The surface considered here sets a mixed chemical problem. One helix of the target presents the greasy side chains A147, F150, A151, L154 and F155, with charged D146 and K153 among them. Beside it, strands contribute V128, L135 and G136, the tyrosines Y133 and Y138, and the arginines R134 and R137. A binder has to cover oily and aromatic surface while coping with hydroxyls, charges and exposed backbone that prefer polar company or water. The target is an HNH nuclease, or possibly one domain of it; enzymes of this family cut DNA. The binder is a minibinder of 76 residues. Every structure and every binding outcome below is computed, not measured.

Target sequence: MKPDIDHDQLTTLLHYDPDTGEFTQKLRWWNRKPGDKPGGKTPQGYWYIGVGGKQYPAHRLAWFYVHKNWPNGDIDHINRNRLDNRIANLREVTRSRNLHNTSDQNPVSGHKGVYMTKEKTWEARIMVDYVDYRLGRYRNPEDAADARKFAEKLFFGS

Starting binder sequence: MSSDQILALGRHFKRILEERNIRLDDPAEMLISFVNLKGGQISLDELVERIVAQMPDRADEVRRLLEREIRRAERQ

The two are predicted to dock like this:
Amino acid sequence: MKPDIDHDQLTTLLHYDPDTGEFTQKLRWWNRKPGDKPGGKTPQGYWYIGVGGKQYPAHRLAWFYVHKNWPNGDIDHINRNRLDNRIANLREVTRSRNLHNTSDQNPVSGHKGVYMTKEKTWEARIMVDYVDYRLGRYRNPEDAADARKFAEKLFFGS
Amino acid sequence: MSSDQILALGRHFKRILEERNIRLDDPAEMLISFVNLKGGQISLDELVERIVAQMPDRADEVRRLLEREIRRAERQ
């Protein structure tokens, strides 16, 4: 396993603007030149940057760039925009709180955490601390969505 | 019990466990049990037994606390 990039190496290779949330290339690297925007978007909507031989989520790099220490927990986007990596939009949270704030809907069901099974029933799920909990199966997606919402209210207090 | 009563029961009991420093072996099992109760998939008796199983060292205390909160929730 490669060690994480150190702060001096990061600031030598990249510039981070905390007010825009953008990284730009400082040094020429392969087919990248100074001023280029490094990295790319994942299907889940996060920006990832390859640096020091390793891939990092841009929001974790932003935290490290500013604070000179890696976050102890997850980094959450306060406004729920996964591409908005301004330092003011980032907060360190437990994994459980991060699940509460990342609430994009499932396109098939129209409801977050609700998935159709092979038997054409609907299953509600919630991820807590990287564990996927199965909350039950329901004849229609609205009942599964209701179970998911109840679990959110009980677990997060909202 | 209504959905709102079950939610209040779960929130109150979670707070009581935290205040008394009672640590469950699997806190997610407690949450799933309340969801299953709300959905009609288990009874109140089964809820109690699932939660009590998460703390064998303090089973009598946890049972009494949960049963007290159930009685309060039923009275409104």
């Amino acid at each position: 396993m490669k060690p994480d990039i150190d702060h001096d190496q990061l600031t030598t290779l990249l510039h981070y603007d905390p007010d825009t949330g953008e990284f730009t290339q400082k040094l020429r690297w392969w087919n990248r030149k100074p001023g280029d925007k490094p990295g790319g978007k994942t299907p889940q909507g996060y920006w990832y940057i390859g640096v020091g031989g390793k891939q990092y989520p841009a929001h974790r790099l932003a935290w490290f760039y500013v604070h000179k220490n890696w976050p102890n927990g997850d980094i959450d986007h306060i406004n729920r925009n996964r591409l908005d990596n301004r330092i003011a939009n980032l907060r360190e949270v437990t994994r459980s709180r991060n699940l509460h704030n990342t609430s994009d809907q499932n396109p098939v069901s129209g409801h977050k955490g609700v998935y159709m099974t092979k038997e054409k029933t609907w299953e509600a799920r919630i991820m807590v601390d990287y564990v996927d909990y199965r909350l039950g199966r329901y004849r229609n997606p609205e009942d599964a969505a209701d179970a998911r919402k109840f679990a959110e209210k009980l677990f997060f207090g909202s | 019990m209504s959905s709102d009563q079950i939610l209040a029961l779960g929130r109150h009991f979670k707070r009581i466990l935290e205040e008394r420093n009672i640590r469950l072996d699997d806190p997610a099992e407690m949450l799933i049990s309340f969801v299953n109760l709300k959905g009609g998939q288990i009874s109140l008796d089964e809820l109690v037994e699932r939660i009590v199983a998460q703390m064998p060292d303090r089973a009598d205390e946890v049972r009494r606390l949960l049963e007290r909160e159930i009685r309060r929730a039923e009275r409104q």

The starting design is the first reference. The model does not settle on a reliable way for it to sit on the target, so its contacts cannot be described.

The variant F34Y changes a residue in helix 2 of the binder, and it comes out behind the reference in the prediction. The mutation adds a hydroxyl to an aromatic ring. Neither the phenylalanine nor the tyrosine version has a dependable modelled placement, so contacts cannot explain the result. The reference stays as it is.

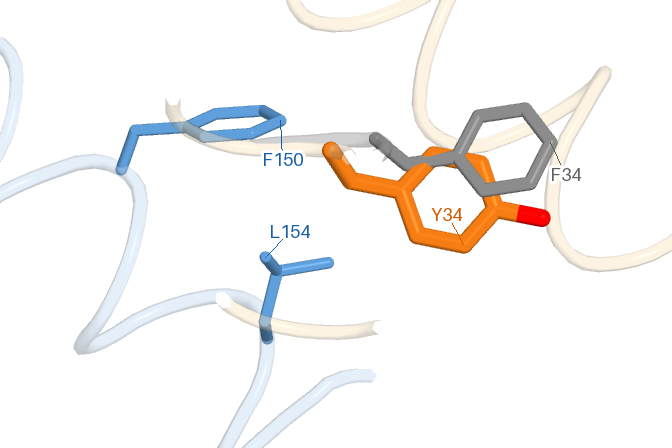
F34Y on the binder, old side chain gray and new one orange, near F150 and L154 of the target in blue, with the old binder laid onto the new pose. Each close-up shows one of several predicted models, with close polar atoms joined by dashes; the description keeps to bonds found in a majority of the models.

The variant L24P/D45E pairs a loop mutation with one in helix 3, and its predicted affinity is far higher than that of the reference. The complex now has a trustworthy modelled pose, yet neither P24 nor E45 holds a lasting contact with the target. Any benefit is therefore indirect. Proline restricts the backbone, which may steady the loop, but nothing separates its effect from that of D45E, which keeps the negative charge. Both mutations are carried forward in the new reference.

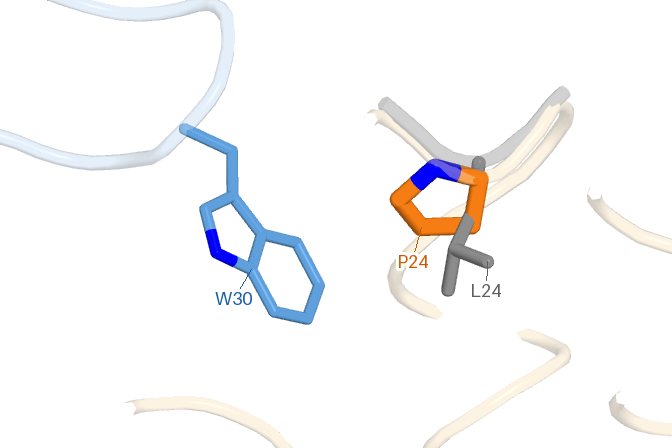
L24P on the binder, with W30 of the target, the old binder laid onto the new pose.

The variant P27V/F34L alters two positions in helix 2, and it comes out far behind in the prediction. In the reference, P27 has no stable partner on the target, while F34 lightly brushes the target's F150 and L154. With both mutations, the reliable pose is gone. Leucine is greasy but lacks the aromatic ring, which may matter beside F150; because P27V changes at the same time, the loss cannot be assigned to either. The reference is unchanged.

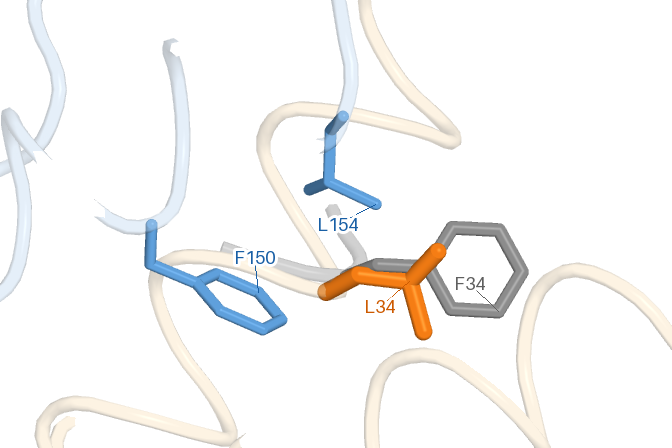
F34L on the binder, with F150 and L154 of the target.

The variant R23H/L31F combines a loop mutation with one in helix 2, and its predicted affinity is lower than the reference's. Position 23 has no steady partner on the target before or after. L31 nestles against both L154 and F155 of the target, whereas F31 keeps only F155. The bulkier, rigid ring may simply fit this spot less well than leucine, though R23H is not ruled out as a contributor. Neither mutation is kept.

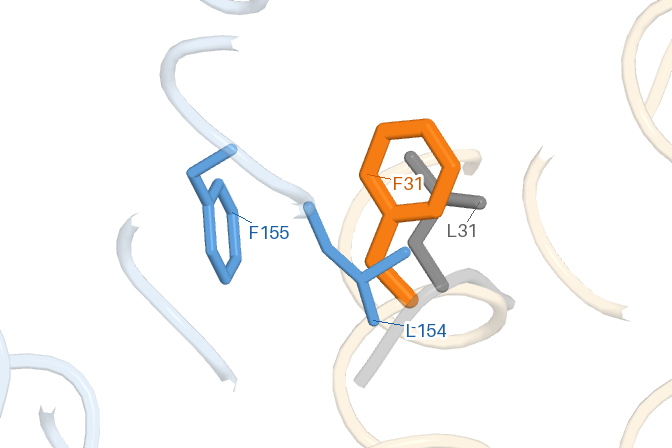
L31F on the binder, with L154 and F155 of the target, the old binder laid onto the new pose.

The variant D26W/E29L changes a loop residue and a nearby residue of helix 2, and in the prediction it comes out behind by a wide margin. In the reference, both positions attend to the target's Y133: D26 hydrogen-bonds to it and E29 lies against it. After the mutations there is no dependable pose to inspect. Tryptophan is far bulkier than aspartate and may be hard to accommodate here, but E29L also removes a charge, and the pair leaves the two effects tangled. The reference stands.

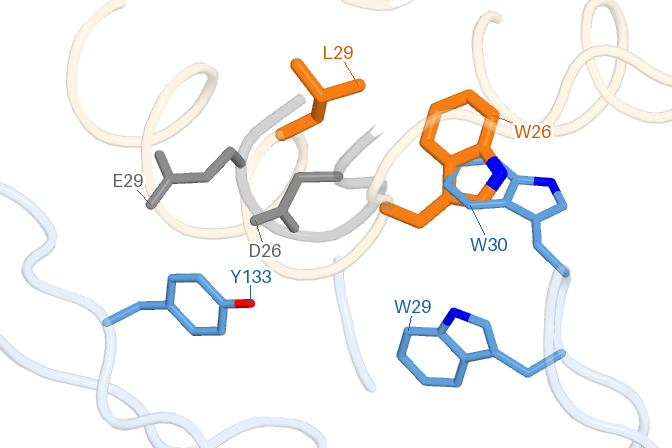
E29L and D26W on the binder, with W29, W30 and Y133 of the target, the variant laid onto the earlier design's pose.

The variant D26N/Q41L changes two loop residues, one on each side of helix 2, and it comes out ahead of the reference in the prediction. This happens despite some losses. D26 gives up its hydrogen bond to the target's Y133, which N26 only grazes. Q41 had hydrogen-bonded to the backbone of R137 and leaned on Y138; L41 lies against G136 and Y138 instead. Elsewhere, the binder's V35 lets go of L135. Leucine's nonpolar surface may suit the tyrosine ring better than glutamine did, although D26N could also be responsible. The new reference carries both mutations.

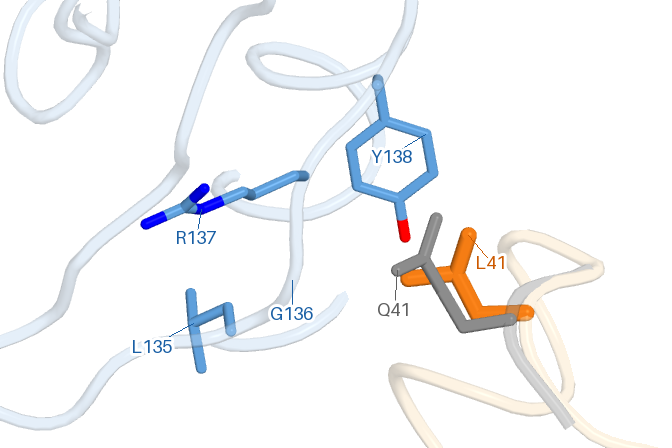
Q41L on the binder, with L135, G136, R137 and Y138 of the target.

The variant I32P/K38L makes two replacements in helix 2, and its predicted affinity is far lower. In the reference, I32 fills space against Y133, L135 and F155 of the target, and K38 lies along F150. The variant has no reliable pose, so what replaces these contacts is unknown. Proline is smaller than isoleucine and offers less greasy surface to that cluster, which may be part of the cost; the share due to K38L cannot be told. The reference does not move.

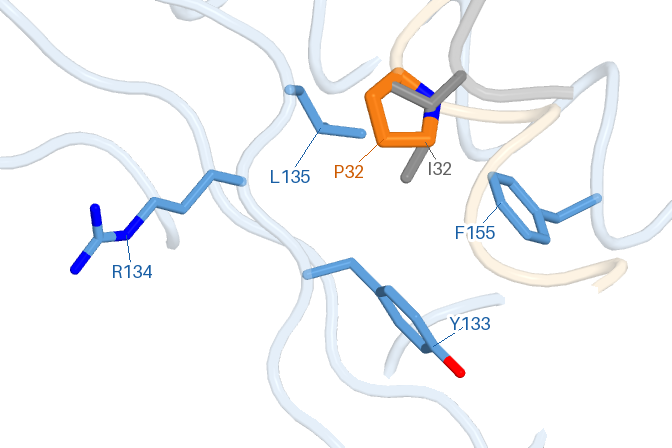
I32P on the binder, with Y133, R134, L135 and F155 of the target, the variant laid onto the earlier design's pose.

The variant E18Y/L41V joins a helix 1 mutation to one in the loop after helix 2, and it comes out far behind in the prediction. Position 18 finds no lasting partner on the target with either residue. At position 41, leucine covers G136 and Y138, while valine merely skims Y138. The binder's V35 also loses its contact with A147. Valine is shorter than leucine and probably reaches less of the target, but E18Y accompanies it. Neither mutation is adopted.

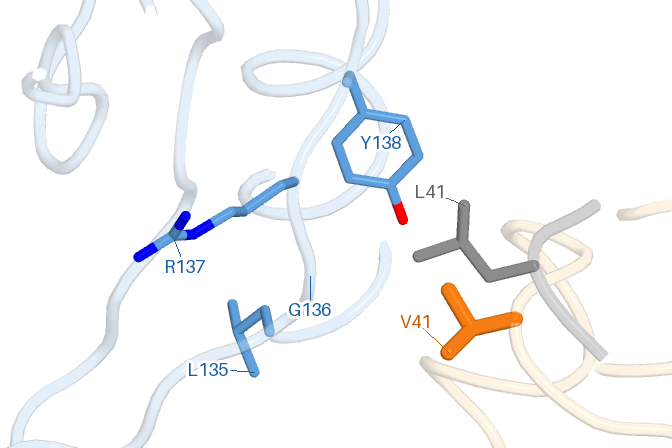
L41V on the binder, with L135, G136, R137 and Y138 of the target.

The variant A28V/G39V enlarges two small residues of helix 2, and the prediction puts it far behind the reference. V28 keeps the contacts of A28 with the target's Y133 and F155. V39 gains a firm hold on Y138 and A147, where G39 only touched Y138 in passing, and K38 forms a salt bridge with D146. Yet the whole pose shifts: I32 leaves L135, V35 leaves A147 and L41 leaves G136. The added bulk may push the binder out of its earlier seat, and either valine could be the cause. The reference remains.

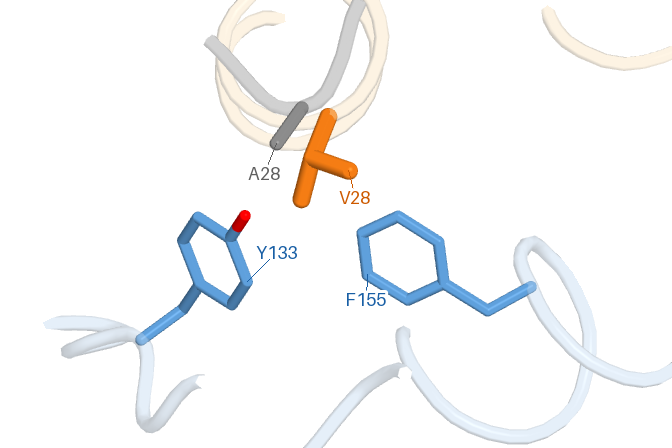
A28V on the binder, with Y133 and F155 of the target, the old binder laid onto the new pose.

The variant K38Q swaps a charged residue of helix 2 for a neutral polar one, and its predicted affinity is about level with the reference's. Lysine and glutamine both lie against the target's F150. The positive charge therefore appears to matter little here. The mutation is not carried forward.

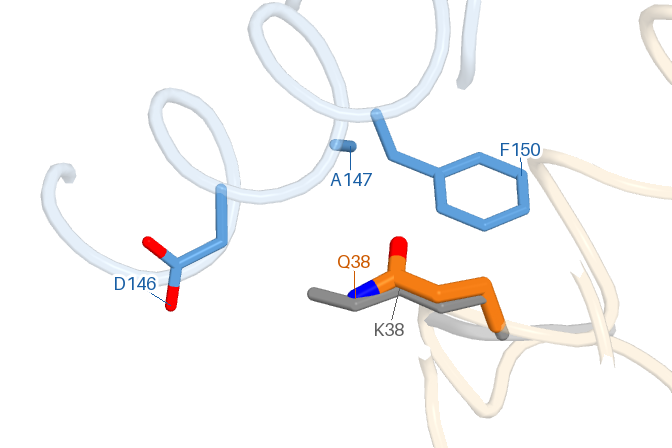
K38Q on the binder, with D146, A147 and F150 of the target.

The variant N26Q/L41Y revisits the loops on either side of helix 2, and it comes out far behind in the prediction. Q26 loses even the faint touch of N26 on the target's Y133. Y41 keeps G136 and Y138 and adds a hydrogen bond to the backbone of R137, while V35 drops A147. On contacts alone, so large a fall is not well explained. Tyrosine's extra bulk may disturb its surroundings, but Q26 could equally be at fault. The reference is retained.

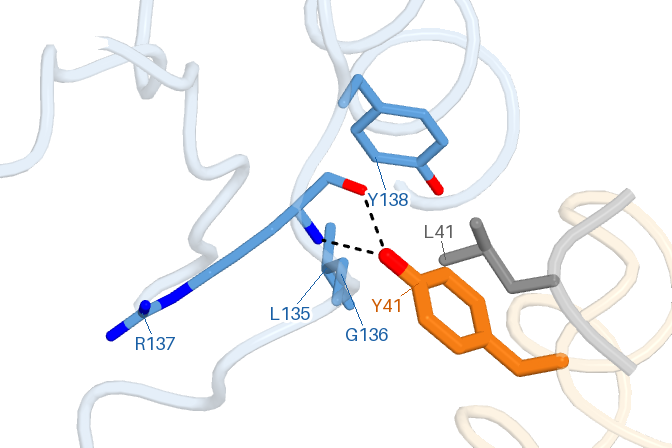
L41Y on the binder, with L135, G136, R137 and Y138 of the target.

The variant S3A removes a hydroxyl near the start of helix 1, and in the prediction it neither gains nor loses appreciably. Serine and alanine each make only marginal contact with the target's F150. The hydroxyl seems to contribute little at this edge of the interface. The reference keeps its serine.

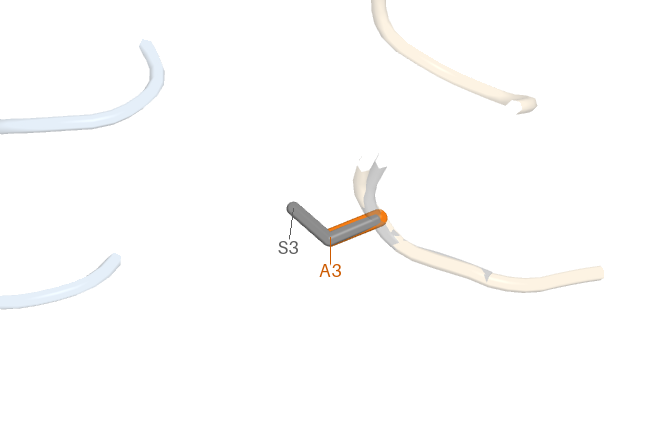
S3A on the binder, the old binder laid onto the new pose, with no target residue close enough to be drawn.

The variant I6L exchanges one greasy residue of helix 1 for another, and its predicted affinity is essentially the same. Both side chains rest on the target's F150. They are alike in size and equally nonpolar, so the ring probably meets much the same surface. The reference keeps its isoleucine.

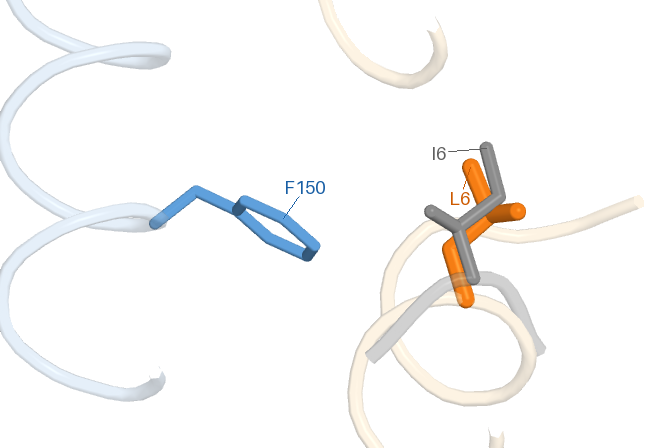
I6L on the binder, with F150 of the target.

The variant S33P places a proline within helix 2, and it comes out ahead of the reference in the prediction. Position 33 has no steady contact with the target before or after, so the effect must come through its neighbors. N26 now hydrogen-bonds to the target's Y133 and lies against it, and A28 reaches V128. In exchange, I32 gives up L135 and F155 while keeping Y133. Proline's restricted backbone may favor this rearrangement. S33P joins the mutations already carried in the reference.

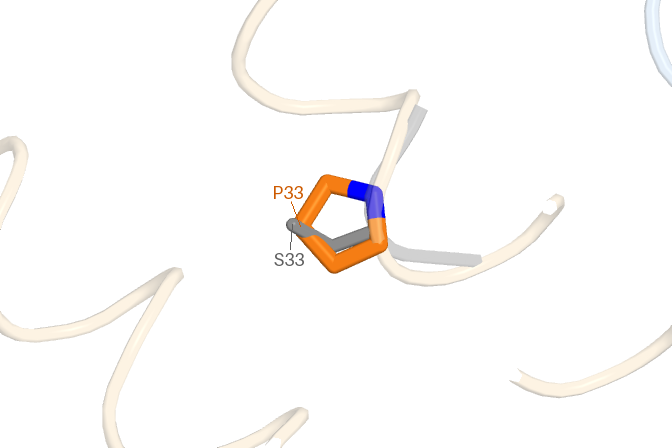
S33P on the binder, the old binder laid onto the new pose, with no target residue close enough to be drawn.

The variant I32Q/F34Y introduces polar groups at two positions of helix 2, and its predicted affinity is far lower. In the reference, I32 sits on the target's Y133 and F34 on L154; with both mutations, no dependable pose remains. Polar groups are likely to be poorly matched to the greasy surface here. F34Y alone also trails in the starting design, but the pair does not show how much each mutation costs. The reference holds.

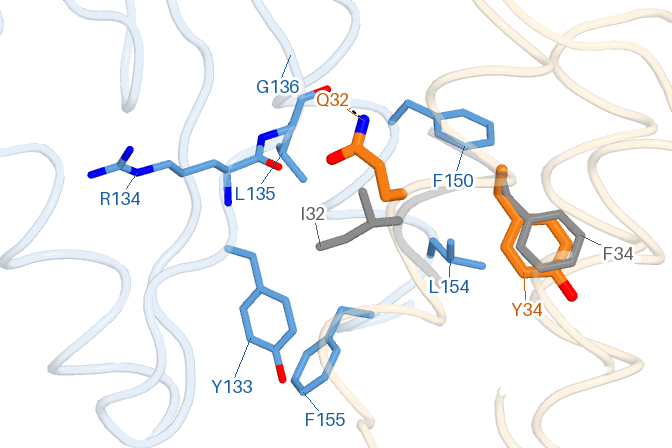
I32Q and F34Y on the binder, with Y133, R134, L135, G136, F150, L154 and F155 of the target.

The variant R23Y replaces a charged loop residue with an aromatic one, and in the prediction it comes out level with the reference. R23 has no steady partner, whereas Y23 settles against the target's G53. That extra contact brings no visible predicted benefit, perhaps because it replaces favorable exposure of a charge to water. The mutation is not adopted.

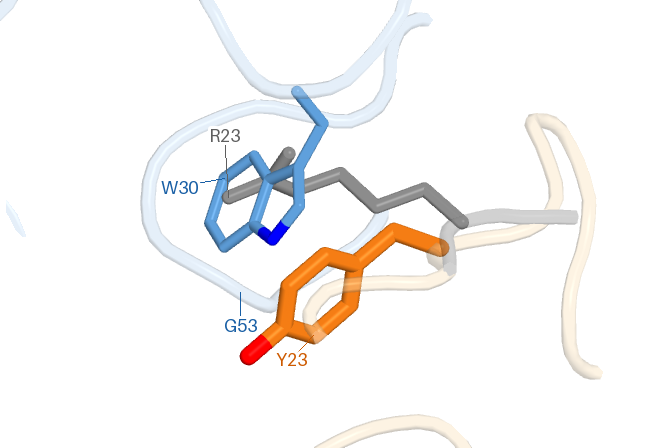
R23Y on the binder, with W30 and G53 of the target, the old binder laid onto the new pose.

The best design overall is thus the S33P variant, which differs from the starting sequence by L24P, D26N, S33P, Q41L and D45E. Its predicted affinity is far higher than the starting design's, and its modelled pose is a confident one.

Final binder sequence: MSSDQILALGRHFKRILEERNIRPDNPAEMLIPFVNLKGGLISLEELVERIVAQMPDRADEVRRLLEREIRRAERQ

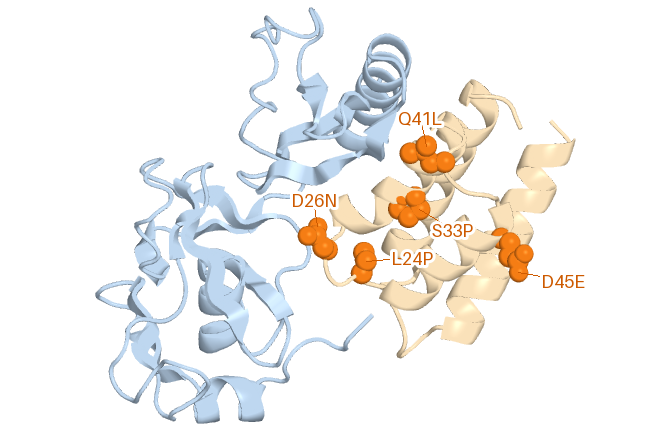
The whole final complex, target pale blue and binder pale orange, with the side chains that differ from the start shown as orange spheres.

What this target wants, as far as the predictions go, is a greasy face on helix 2 supported by helix 1. From helix 2, L31 covers the target's L154 and F155, F34 covers L154, and V35 lies among A147, F150 and A151. I32 and A28 address Y133, with A28 also reaching V128 and F155. From helix 1, I6 and L7 cover F150, L7 extends to K153 and L154, and R11 hydrogen-bonds to the backbone of K153. L7, R11 and V35 are never varied, so their importance is inferred from contacts alone.

The predictions favor medium-sized nonpolar side chains at 6, 31 and 32, and phenylalanine at 34. Position 6 accepts isoleucine or leucine equally. At 41, leucine is the preferred choice among those tried, with valine, tyrosine and glutamine all appearing in weaker designs, though always beside another mutation. At 26, a small polar residue facing Y133 is favored; tryptophan and glutamine appear only in variants that fall far behind, again with partners. Position 38 tolerates lysine or glutamine against F150.

The predictions advise against polar replacements on the greasy face of helix 2, and against adding bulk at 28 and 39 together. Proline deserves judgment by position: it accompanies a large loss at 32, yet S33P alone improves the prediction without touching the target. New contacts are not enough in themselves, as R23Y and G39V show. A side chain is best judged by whether the rest of the interface stays in place around it.